# Side-chain changes at a nanobody–ferredoxin interface

The site on this Verrucomicrobiota ferredoxin mixes acidic side chains with hydrophobic ones, across loops and short helical stretches. A binder has to cover the nonpolar surface while leaving nearby carboxylates and backbone groups access to water or a hydrogen-bonding partner.

Target sequence: MGLIFGDSNTNINGLNINFMADIANRYPENVTGKFYVDNQCIDCDLCRETAPDNFTRNDDGGYSYVYKQPTTPDEEARCKEAMEGCPVEAIGNNGP

Starting nanobody (VHH): QVQLQESGGGLVQPGGSLRLSCAASGDISKYYYEGWYRQSPGKQRELVATIFRKGRIFHVYSVKGRFTISRENAKNAWYLQMNSLKPEDTGVYYCHAHLLLSYSSWGQGTQVTVSS

Co-folded model of the target and the binder:
């Protein structure tokens, strides 16, 4: 049991949960900016369907990465949705 | 938005088995994935297994070969068969369903305790 509501950082039920990926393990193809995909990605297509203007697939490696950082409020919301929906928590928002 | 209810938790000895069930209050055929998560004492909630709408299944490494997720779309239900249970599998298990538009639901959790 944890916190009832989320926050920029986490949670829970997420609750008192930190859903951040590990920036040190981010894929090299991620463009500079706060959103990135790390090596926990299992290639499930969700982020690419949720935020197609920002996430794409490395076909050779079989994983997603961020090819464009969000530039509109809608893109920002979709990237956050993709991050929150990732079943393996491979998307972070603390990138450089 | 569907409501989810877990069942099947309990106390079991190491090496034993349990089968968890998650029943949804409505149609889950449009959800992108369904899964099981667990929260062990003193740890963050973690993924255990996921089954995707297109049929792909994923199990985390620590349960691979011991746990099996399955789904019955006609019953709006999915399951976690847990074999060869270990004390480190102890925790609260939550079912989860995720819709493509980030519309998601969580169960309230069922306790699994593995102890001698």
């Amino acid at each position: 049991m944890g916190l009832i509501f989320g926050d920029s950082n986490t949670n829970i039920n997420g609750l008192n949960i930190n859903f951040m990926a590990d920036i040190a393990n981010r894929y090299p193809e991620n463009v500079t900016g706060k959103f990135y995909v790390d090596n926990q990605c299992i290639d499930c297509d969700l982020c690419r369907e949720t935020a197609p203007d920002n996430f794409t697939r490395n076909d050779d490696g079989g994983y997603s990465y961020v090819y464009k950082q969000p530039t509109t409020p809608d893109e920002e919301a979709r990237c956050k949705e993709a991050m929150e929906g990732c079943p393996v928590e491979a998307i972070g928002n603390n990138g450089p | 938005q569907v409501q989810l209810q877990e069942s099947g938790g309990g106390l079991v000895q190491p090496g034993g088995s349990l089968r968890l069930s998650c029943a949804a209050s409505g149609d889950i055929s449009k959800y992108y994935y369904e899964g099981w998560y667990r929260q062990s004492p003193g740890k963050q909630r973690e993924l255990v297994a996921t089954i995707f709408r297109k049929g792909r299944i994923f199990h985390v490494y620590s349960v691979k070969g011991r746990f099996t997720i399955s789904r019955e779309n006609a019953k709006n239900a999915w399951y976690l068969q847990m074999n060869s249970l270990k004390p480190e599998d102890t925790g609260v298990y939550y079912c989860h369903a995720h819709l493509l538009l980030s519309y998601s639901s969580w169960g309230q959790g069922t306790q699994v305790t593995v102890s001698s």

All structures and outcomes here are computational predictions, not measured results. Residues are numbered sequentially along each chain, without an antibody numbering scheme. Every change is made in the binder, and each variant is compared with the reference, meaning the best design so far.

## CDR2 and the flanking loops

The first variant combines T50S and F52Y in CDR2. Binder Thr50 grazes target Pro87, while Phe52 rests against target Ile42, Cys44 and Pro87. The modelled interface deteriorates. In a shifted pose, Ser50 has no stable partner, Tyr52 retains only Cys44, and binder Tyr33 loses its hydrogen bond to the target Gly85 backbone. The added hydroxyl may suit this nonpolar patch poorly, though the two changes cannot be separated.

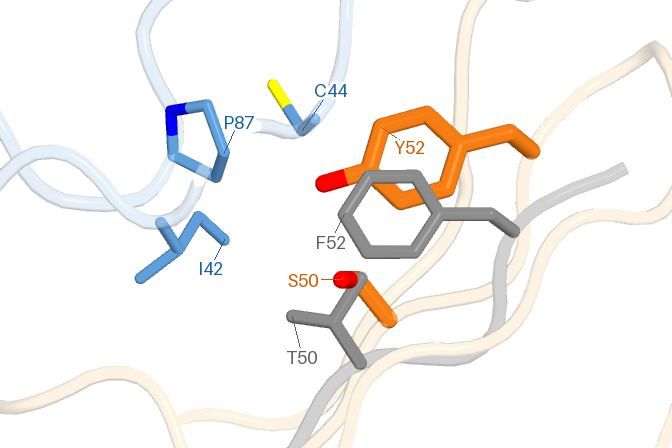
F52Y and T50S near target Ile42, Cys44 and Pro87, with old side chains in gray, new ones in orange and target residues in blue. The close-ups each come from a single predicted structure, whose polar contacts are dashed; some don't hold up in repeat predictions, and the text doesn't count them.

Y33R and R56K alter two hydrogen-bond donors. Tyr33 in CDR1 lies against target Leu46 and Pro87 and bonds to the Gly85 backbone, and Arg56 in CDR2 bonds to the backbone of target Ile42 and Asp43. The calculation strongly disfavors the pair. No reliable pose emerges, but a charge in place of the Tyr33 ring is a plausible liability.

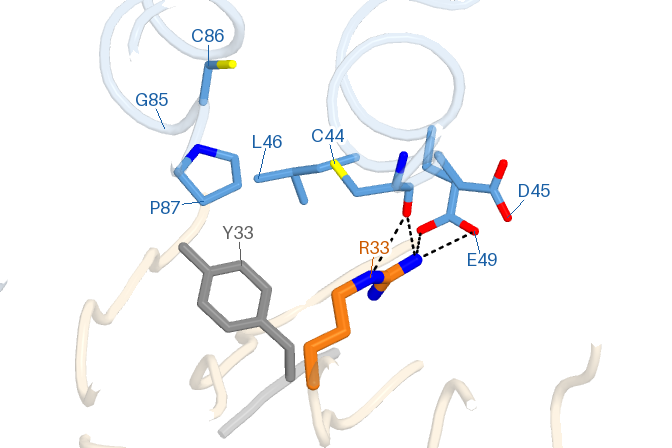
Y33R with target Leu46, Gly85, Pro87 and their neighbors.

Y32T and L100S shorten a CDR1 residue that contacts target Leu46 and Glu49, and a CDR3 residue that brushes Leu46, Glu49, Thr50 and Glu81. This variant is predicted to bind more weakly. The pose moves, Thr32 reaches only Leu46, and Ser100 makes no lasting contact, suggesting that too little of the target helix remains covered.

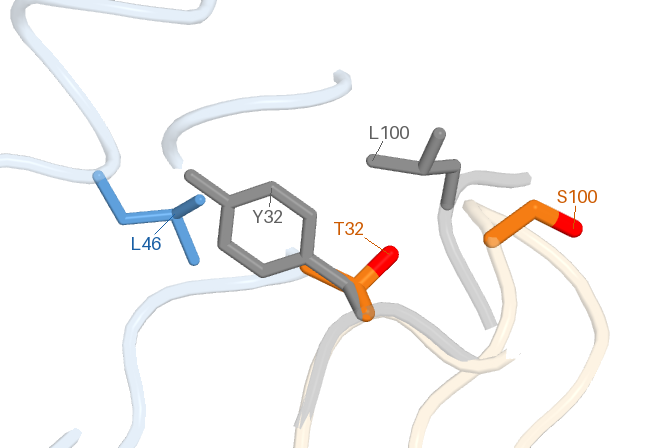
Y32T and L100S near target Leu46, with the old binder superposed on the new pose.

L101M replaces a CDR3 leucine in marginal contact with target Glu81. Predicted affinity is essentially unchanged, and the starting design remains the reference. Met101 forms a backbone hydrogen bond to Glu81, an interaction that needs no particular side chain.

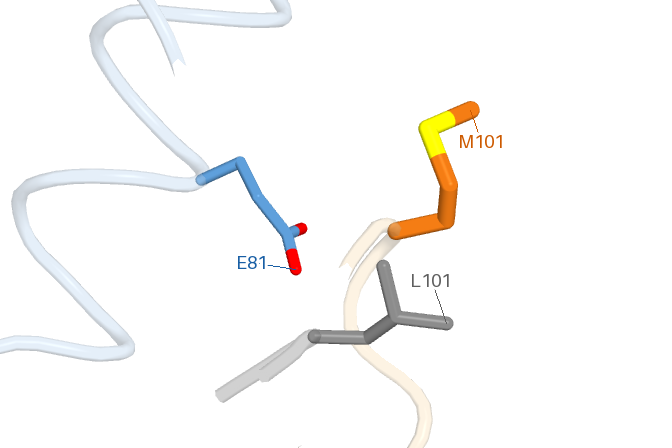
L101M beside target Glu81.

F52Y is next paired with S102K. Phe52 covers target Ile42, Cys44 and Pro87, and Ser102 hydrogen-bonds to target Glu81 through both side chain and backbone. The pair is expected to reduce affinity sharply. The complex cannot be modelled with confidence, so placing lysine near a glutamate evidently does not guarantee a useful salt bridge.

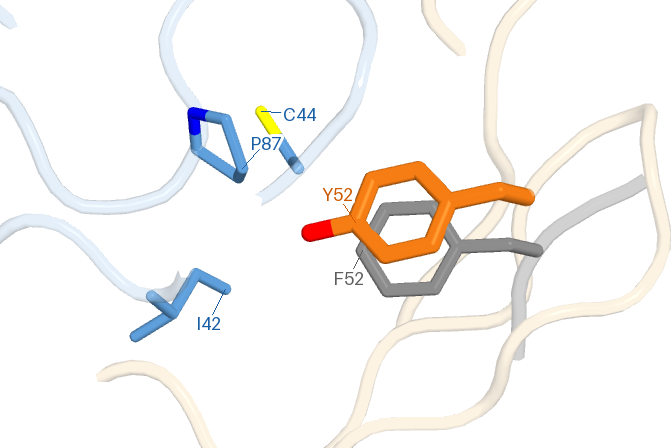
F52Y with target Ile42, Cys44 and Pro87.

Y32H and F52A alter the rings that meet target Leu46 and Glu49, and Ile42, Cys44 and Pro87, respectively. The calculation rates the variant about level with the reference, which is retained. In a new pose, His32 hydrogen-bonds to Glu49 and the Cys44 backbone, Ala52 still touches Ile42 and Cys44, and binder Arg53 pairs with target Asp45. These gains may be offset by lost hydrogen bonds from binder Tyr37 and Arg56.

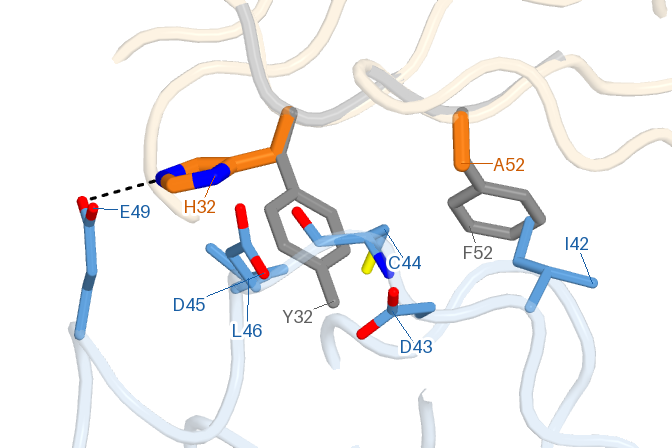
Y32H and F52A along target Ile42 to Leu46 and Glu49, with the old binder superposed on the new pose.

Y33Q and F52L replace two rings that share target Pro87, with Tyr33 also bonding to Gly85 and Phe52 also touching Ile42 and Cys44. The modelled interface deteriorates severely. No dependable pose is found; flexible side chains may be poor substitutes for these flat surfaces.

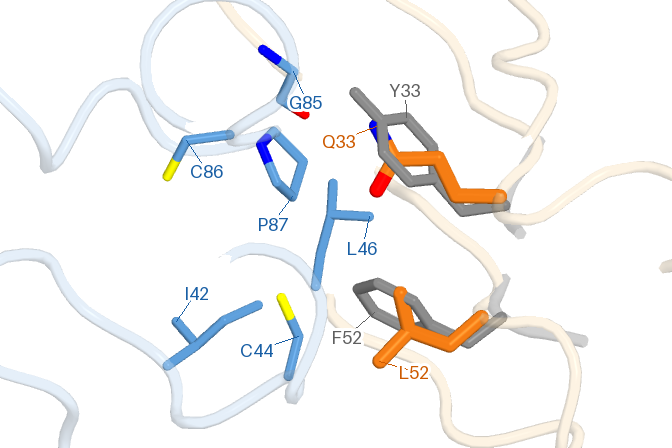
Y33Q and F52L near target Ile42, Cys44, Leu46 and Pro87, with the variant superposed on the earlier pose.

## The Ile42 loop and the Glu81 helix of the target

R56V and S102Y replace the binder's donors to the Ile42–Asp43 backbone and to Glu81. Weaker binding is predicted. The binder repositions, leaving Val56 without a steady partner and Tyr102 just brushing target Glu84. A new salt bridge from binder Arg53 to target Glu49 apparently fails to make up for the losses.

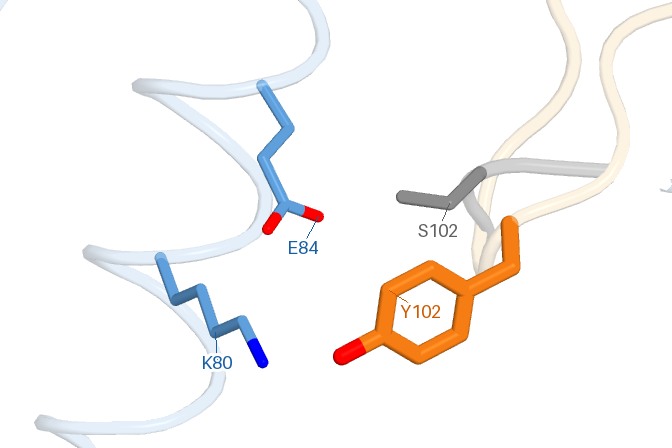
S102Y near target Lys80 and Glu84, with the old binder superposed on the new pose.

R56W and L101V act on the same two regions, where Arg56 bonds to the Ile42–Asp43 backbone and Leu101 grazes Glu81. The modelled interface improves, and this variant becomes the reference. Trp56 lies across target Ile42, Asp43 and Cys44, while Val101 contacts Glu81 and Glu84 and bonds to Glu81 through its backbone. The pose shifts and binder Ser102 releases Glu81. The broad indole probably covers the loop well, although Val101 may share the credit.

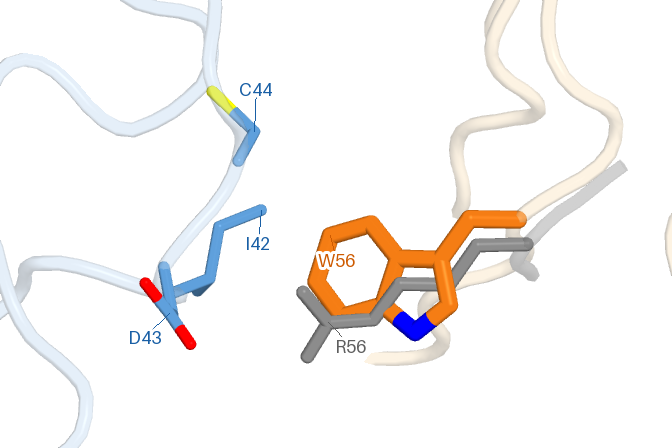
R56W with target Ile42, Asp43 and Cys44.

W56H, made alone, shrinks the ring lying over Ile42, Asp43 and Cys44. It is expected to reduce affinity. His56 only skims Asp43 in an altered pose, which supports the idea that the indole's larger surface matters.

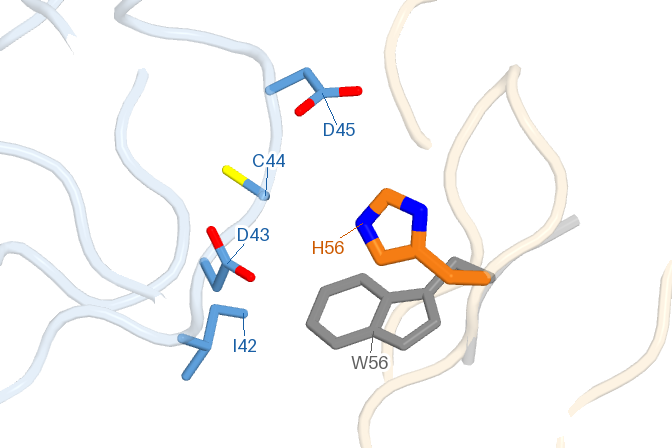
W56H with target Ile42 to Asp45.

## CDR2 at the acidic patch

In the current reference, binder Phe52 contacts target Cys44, and Lys54 forms salt bridges with target Asp45 and Glu49. Changing them by F52D and K54R is strongly disfavored by the calculation. No trustworthy pose results. Because arginine preserves the charge at 54, the likelier culprit is a carboxylate pressed against a nonpolar spot on an acidic target.

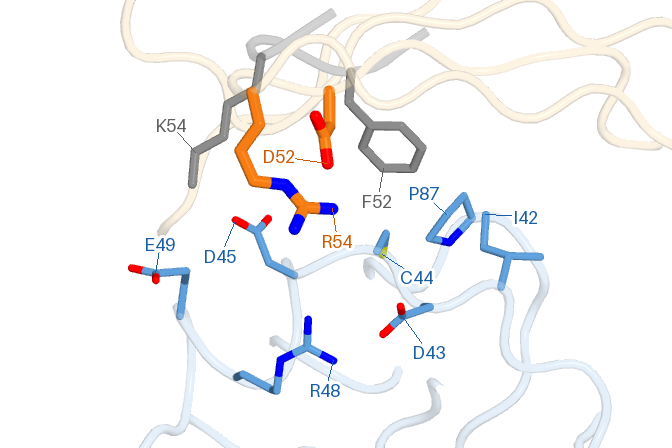
F52D and K54R near target Ile42 to Asp45, Arg48, Glu49 and Pro87.

F52A and K54N replace the same Cys44 contact and the same salt bridges. The variant is predicted to bind more tightly and takes over as the reference. Ala52 meets target Ile42 and Cys44, and Asn54 hydrogen-bonds to both the side chain and backbone of Asp43. As the pose adjusts, binder Tyr32 bonds to target Glu49, Tyr33 trades Leu46 for Cys44, and Arg53 pairs with Asp45. F52A gave no net gain alongside Y32H, so its value may depend on its partners; here it could let Asn54 approach the loop.

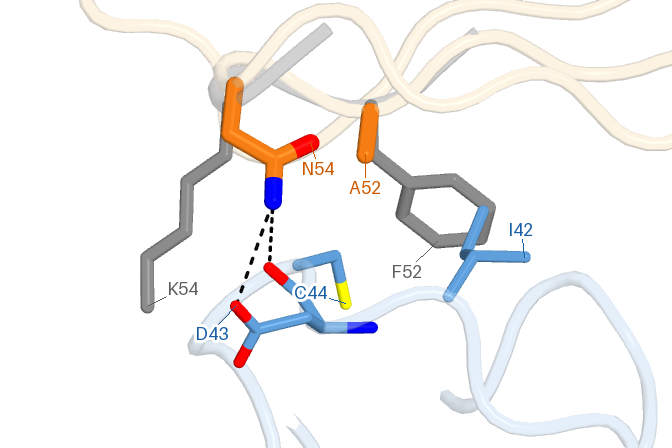
F52A and K54N with target Ile42, Asp43 and Cys44, with the old binder superposed on the new pose.

## The surface around target Leu46 and its CDR2 margin

Y33F removes the hydroxyl from a ring that touches target Cys44 and Pro87 and bonds to the Gly85 backbone, while L100F enlarges a residue at the fringe of Leu46. Much weaker binding is predicted. The pose is too uncertain to interpret, and either the missing hydrogen bond or crowding at 100 could be responsible.

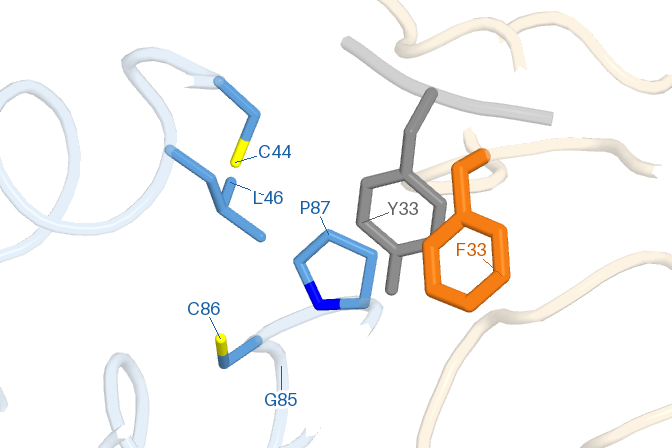
Y33F with target Cys44, Leu46 and Gly85 to Pro87.

R53L and H98F make two polar residues hydrophobic. Arg53 pairs with target Asp45 and Glu49, and His98 in CDR3 rests against Leu46. The modelled interface deteriorates greatly, and no credible pose remains. Leucine cannot balance the carboxylates, and phenylalanine may fit poorly in the histidine's place.

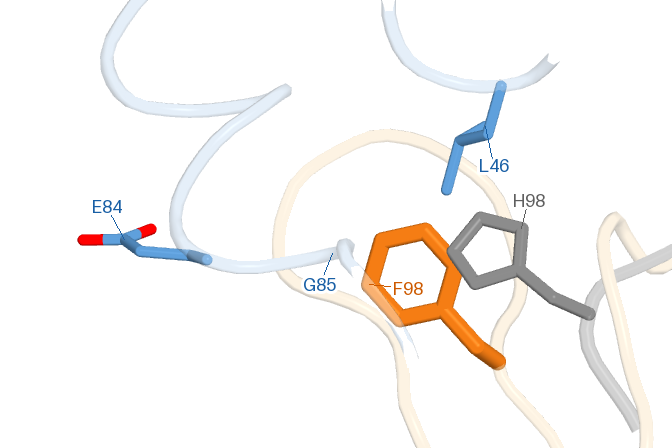
H98F with target Leu46, Glu84 and Gly85.

I57D changes a CDR2 residue with no persistent target contact. It is expected to enhance affinity and is carried forward in the new reference. Asp57 only grazes target Ile42, so the contacts do not explain the gain; an effect on loop conformation is possible.

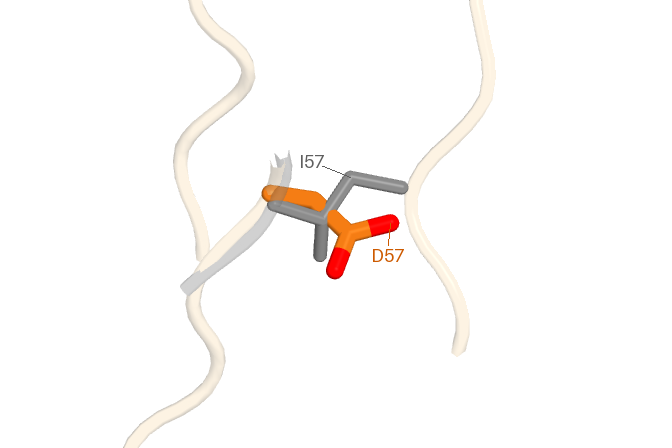
I57D, with no target residue close enough to be drawn.

Y32F and A52V come next. Tyr32 lies along target Asp45, Leu46 and Glu49 and hydrogen-bonds to Glu49, while Ala52 touches Ile42 and Cys44. The calculation heavily disfavors this variant. Both new residues keep those neighbors, but the hydrogen bond disappears, the pose shifts, and binder Trp56 and Thr50 lose target Ile42 and Pro87, respectively. The missing hydroxyl and valine's branched bulk could each contribute.

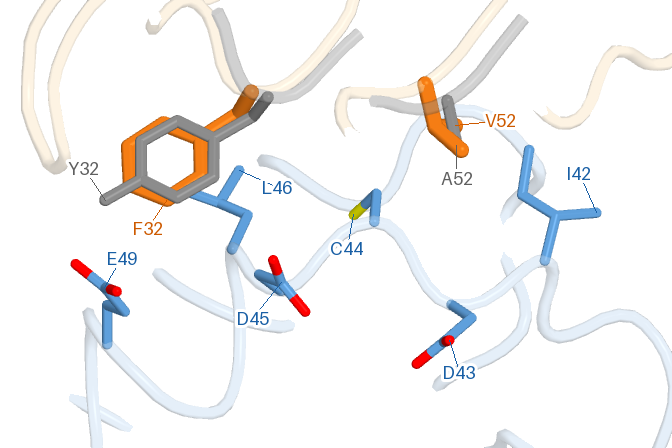
Y32F and A52V along target Ile42 to Leu46 and Glu49.

D57E and L100H alter residues in slight contact with target Ile42 and Leu46, respectively. The pair is expected to reduce affinity. Glu57 has no stable partner, His100 stays at the edge of Leu46, and binder Ser102 loses the hydrogen bond to target Glu81 that it makes in the reference. These small differences leave the cause uncertain.

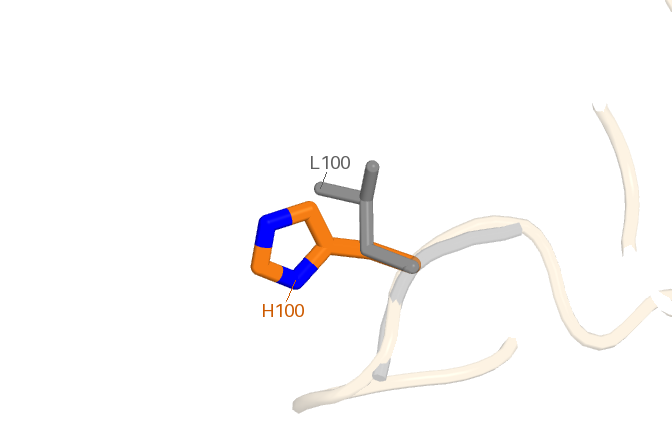
L100H with the old binder superposed on the new pose and no target residue close enough to be drawn.

H98Y alone enlarges the ring resting against target Leu46. The variant is predicted to bind far more weakly. Tyr98 also reaches Gly85, but the pose shifts, separating binder Tyr33 from target Cys44 and binder Val101 from target Glu49. Together with the H98F variant, this suggests little room for a larger ring.

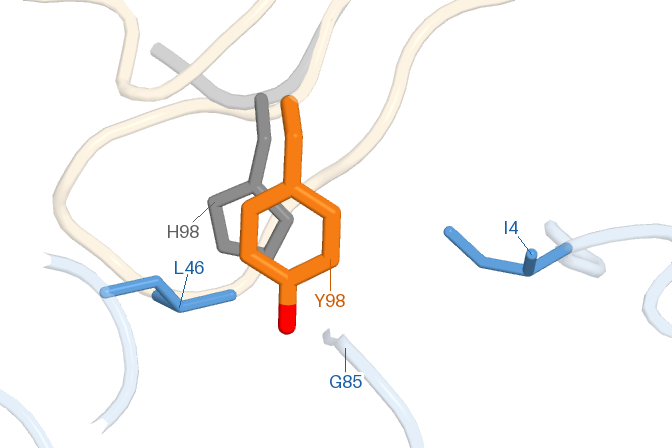
H98Y with target Ile4, Leu46 and Gly85.

Y32S and F58S remove the ring along target Asp45, Leu46 and Glu49 and the ring against target Phe19 and Val88. The modelled interface deteriorates drastically. No convincing pose is obtained, probably because serine leaves both surfaces uncovered.

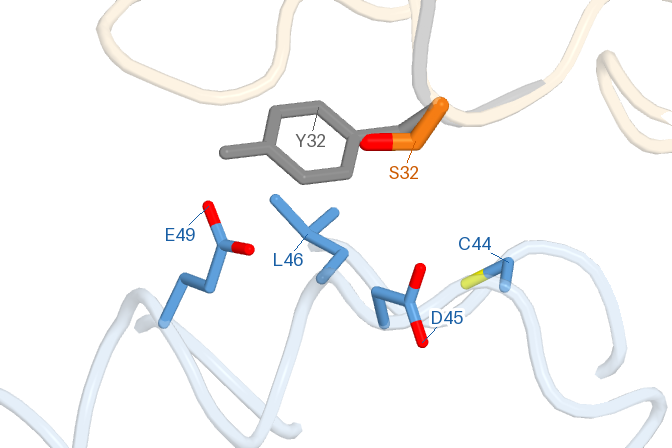
Y32S near target Cys44, Asp45, Leu46 and Glu49, with the variant superposed on the earlier pose.

## The assembled interface

The best design carries F52A, K54N, R56W, I57D and L101V. Its interface is confidently modelled, and the calculation favors it over the start by a wide margin.

Final sequence: QVQLQESGGGLVQPGGSLRLSCAASGDISKYYYEGWYRQSPGKQRELVATIARNGWDFHVYSVKGRFTISRENAKNAWYLQMNSLKPEDTGVYYCHAHLLVSYSSWGQGTQVTVSS

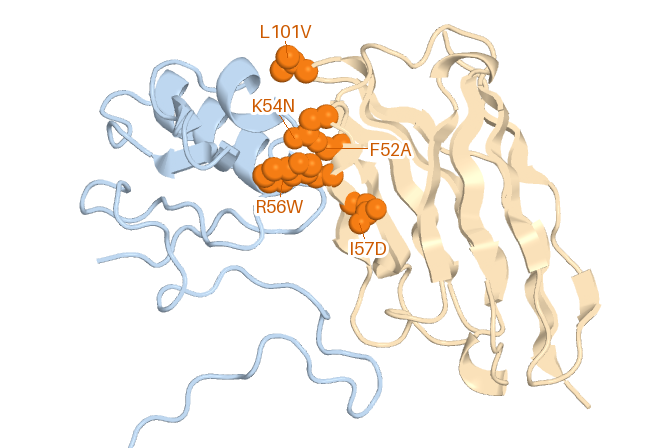
The final complex, with the target in pale blue, the binder in pale orange and side chains that differ from the start as orange spheres.

The predictions favor a CDR2 fitted closely to the target's Ile42–Asp45 loop: a large indole at 56 over Ile42, alanine at 52 together with asparagine at 54 bonding to Asp43, and arginine at 53 pairing with Asp45. Aspartate at 57 helps for reasons the contacts leave open.

In CDR1, the favored residues combine a ring with a hydrogen-bond donor, Tyr32 serving target Glu49 and Tyr33 the Gly85 backbone. In CDR3, compact His98 meets target Leu46, Val101 meets Glu49 and Thr50, and Ser102 bonds to Glu81. Binder Leu47, Phe58 and Val60 supply hydrophobic cover for target Phe19.

The clearest things to avoid, each seen in isolation, are histidine in place of Trp56 and tyrosine in place of His98. Evidence from paired changes also argues against replacing Tyr33, stripping the ring or donor from 32, removing Arg53 or Phe58, and placing tyrosine, leucine, valine or aspartate at 52.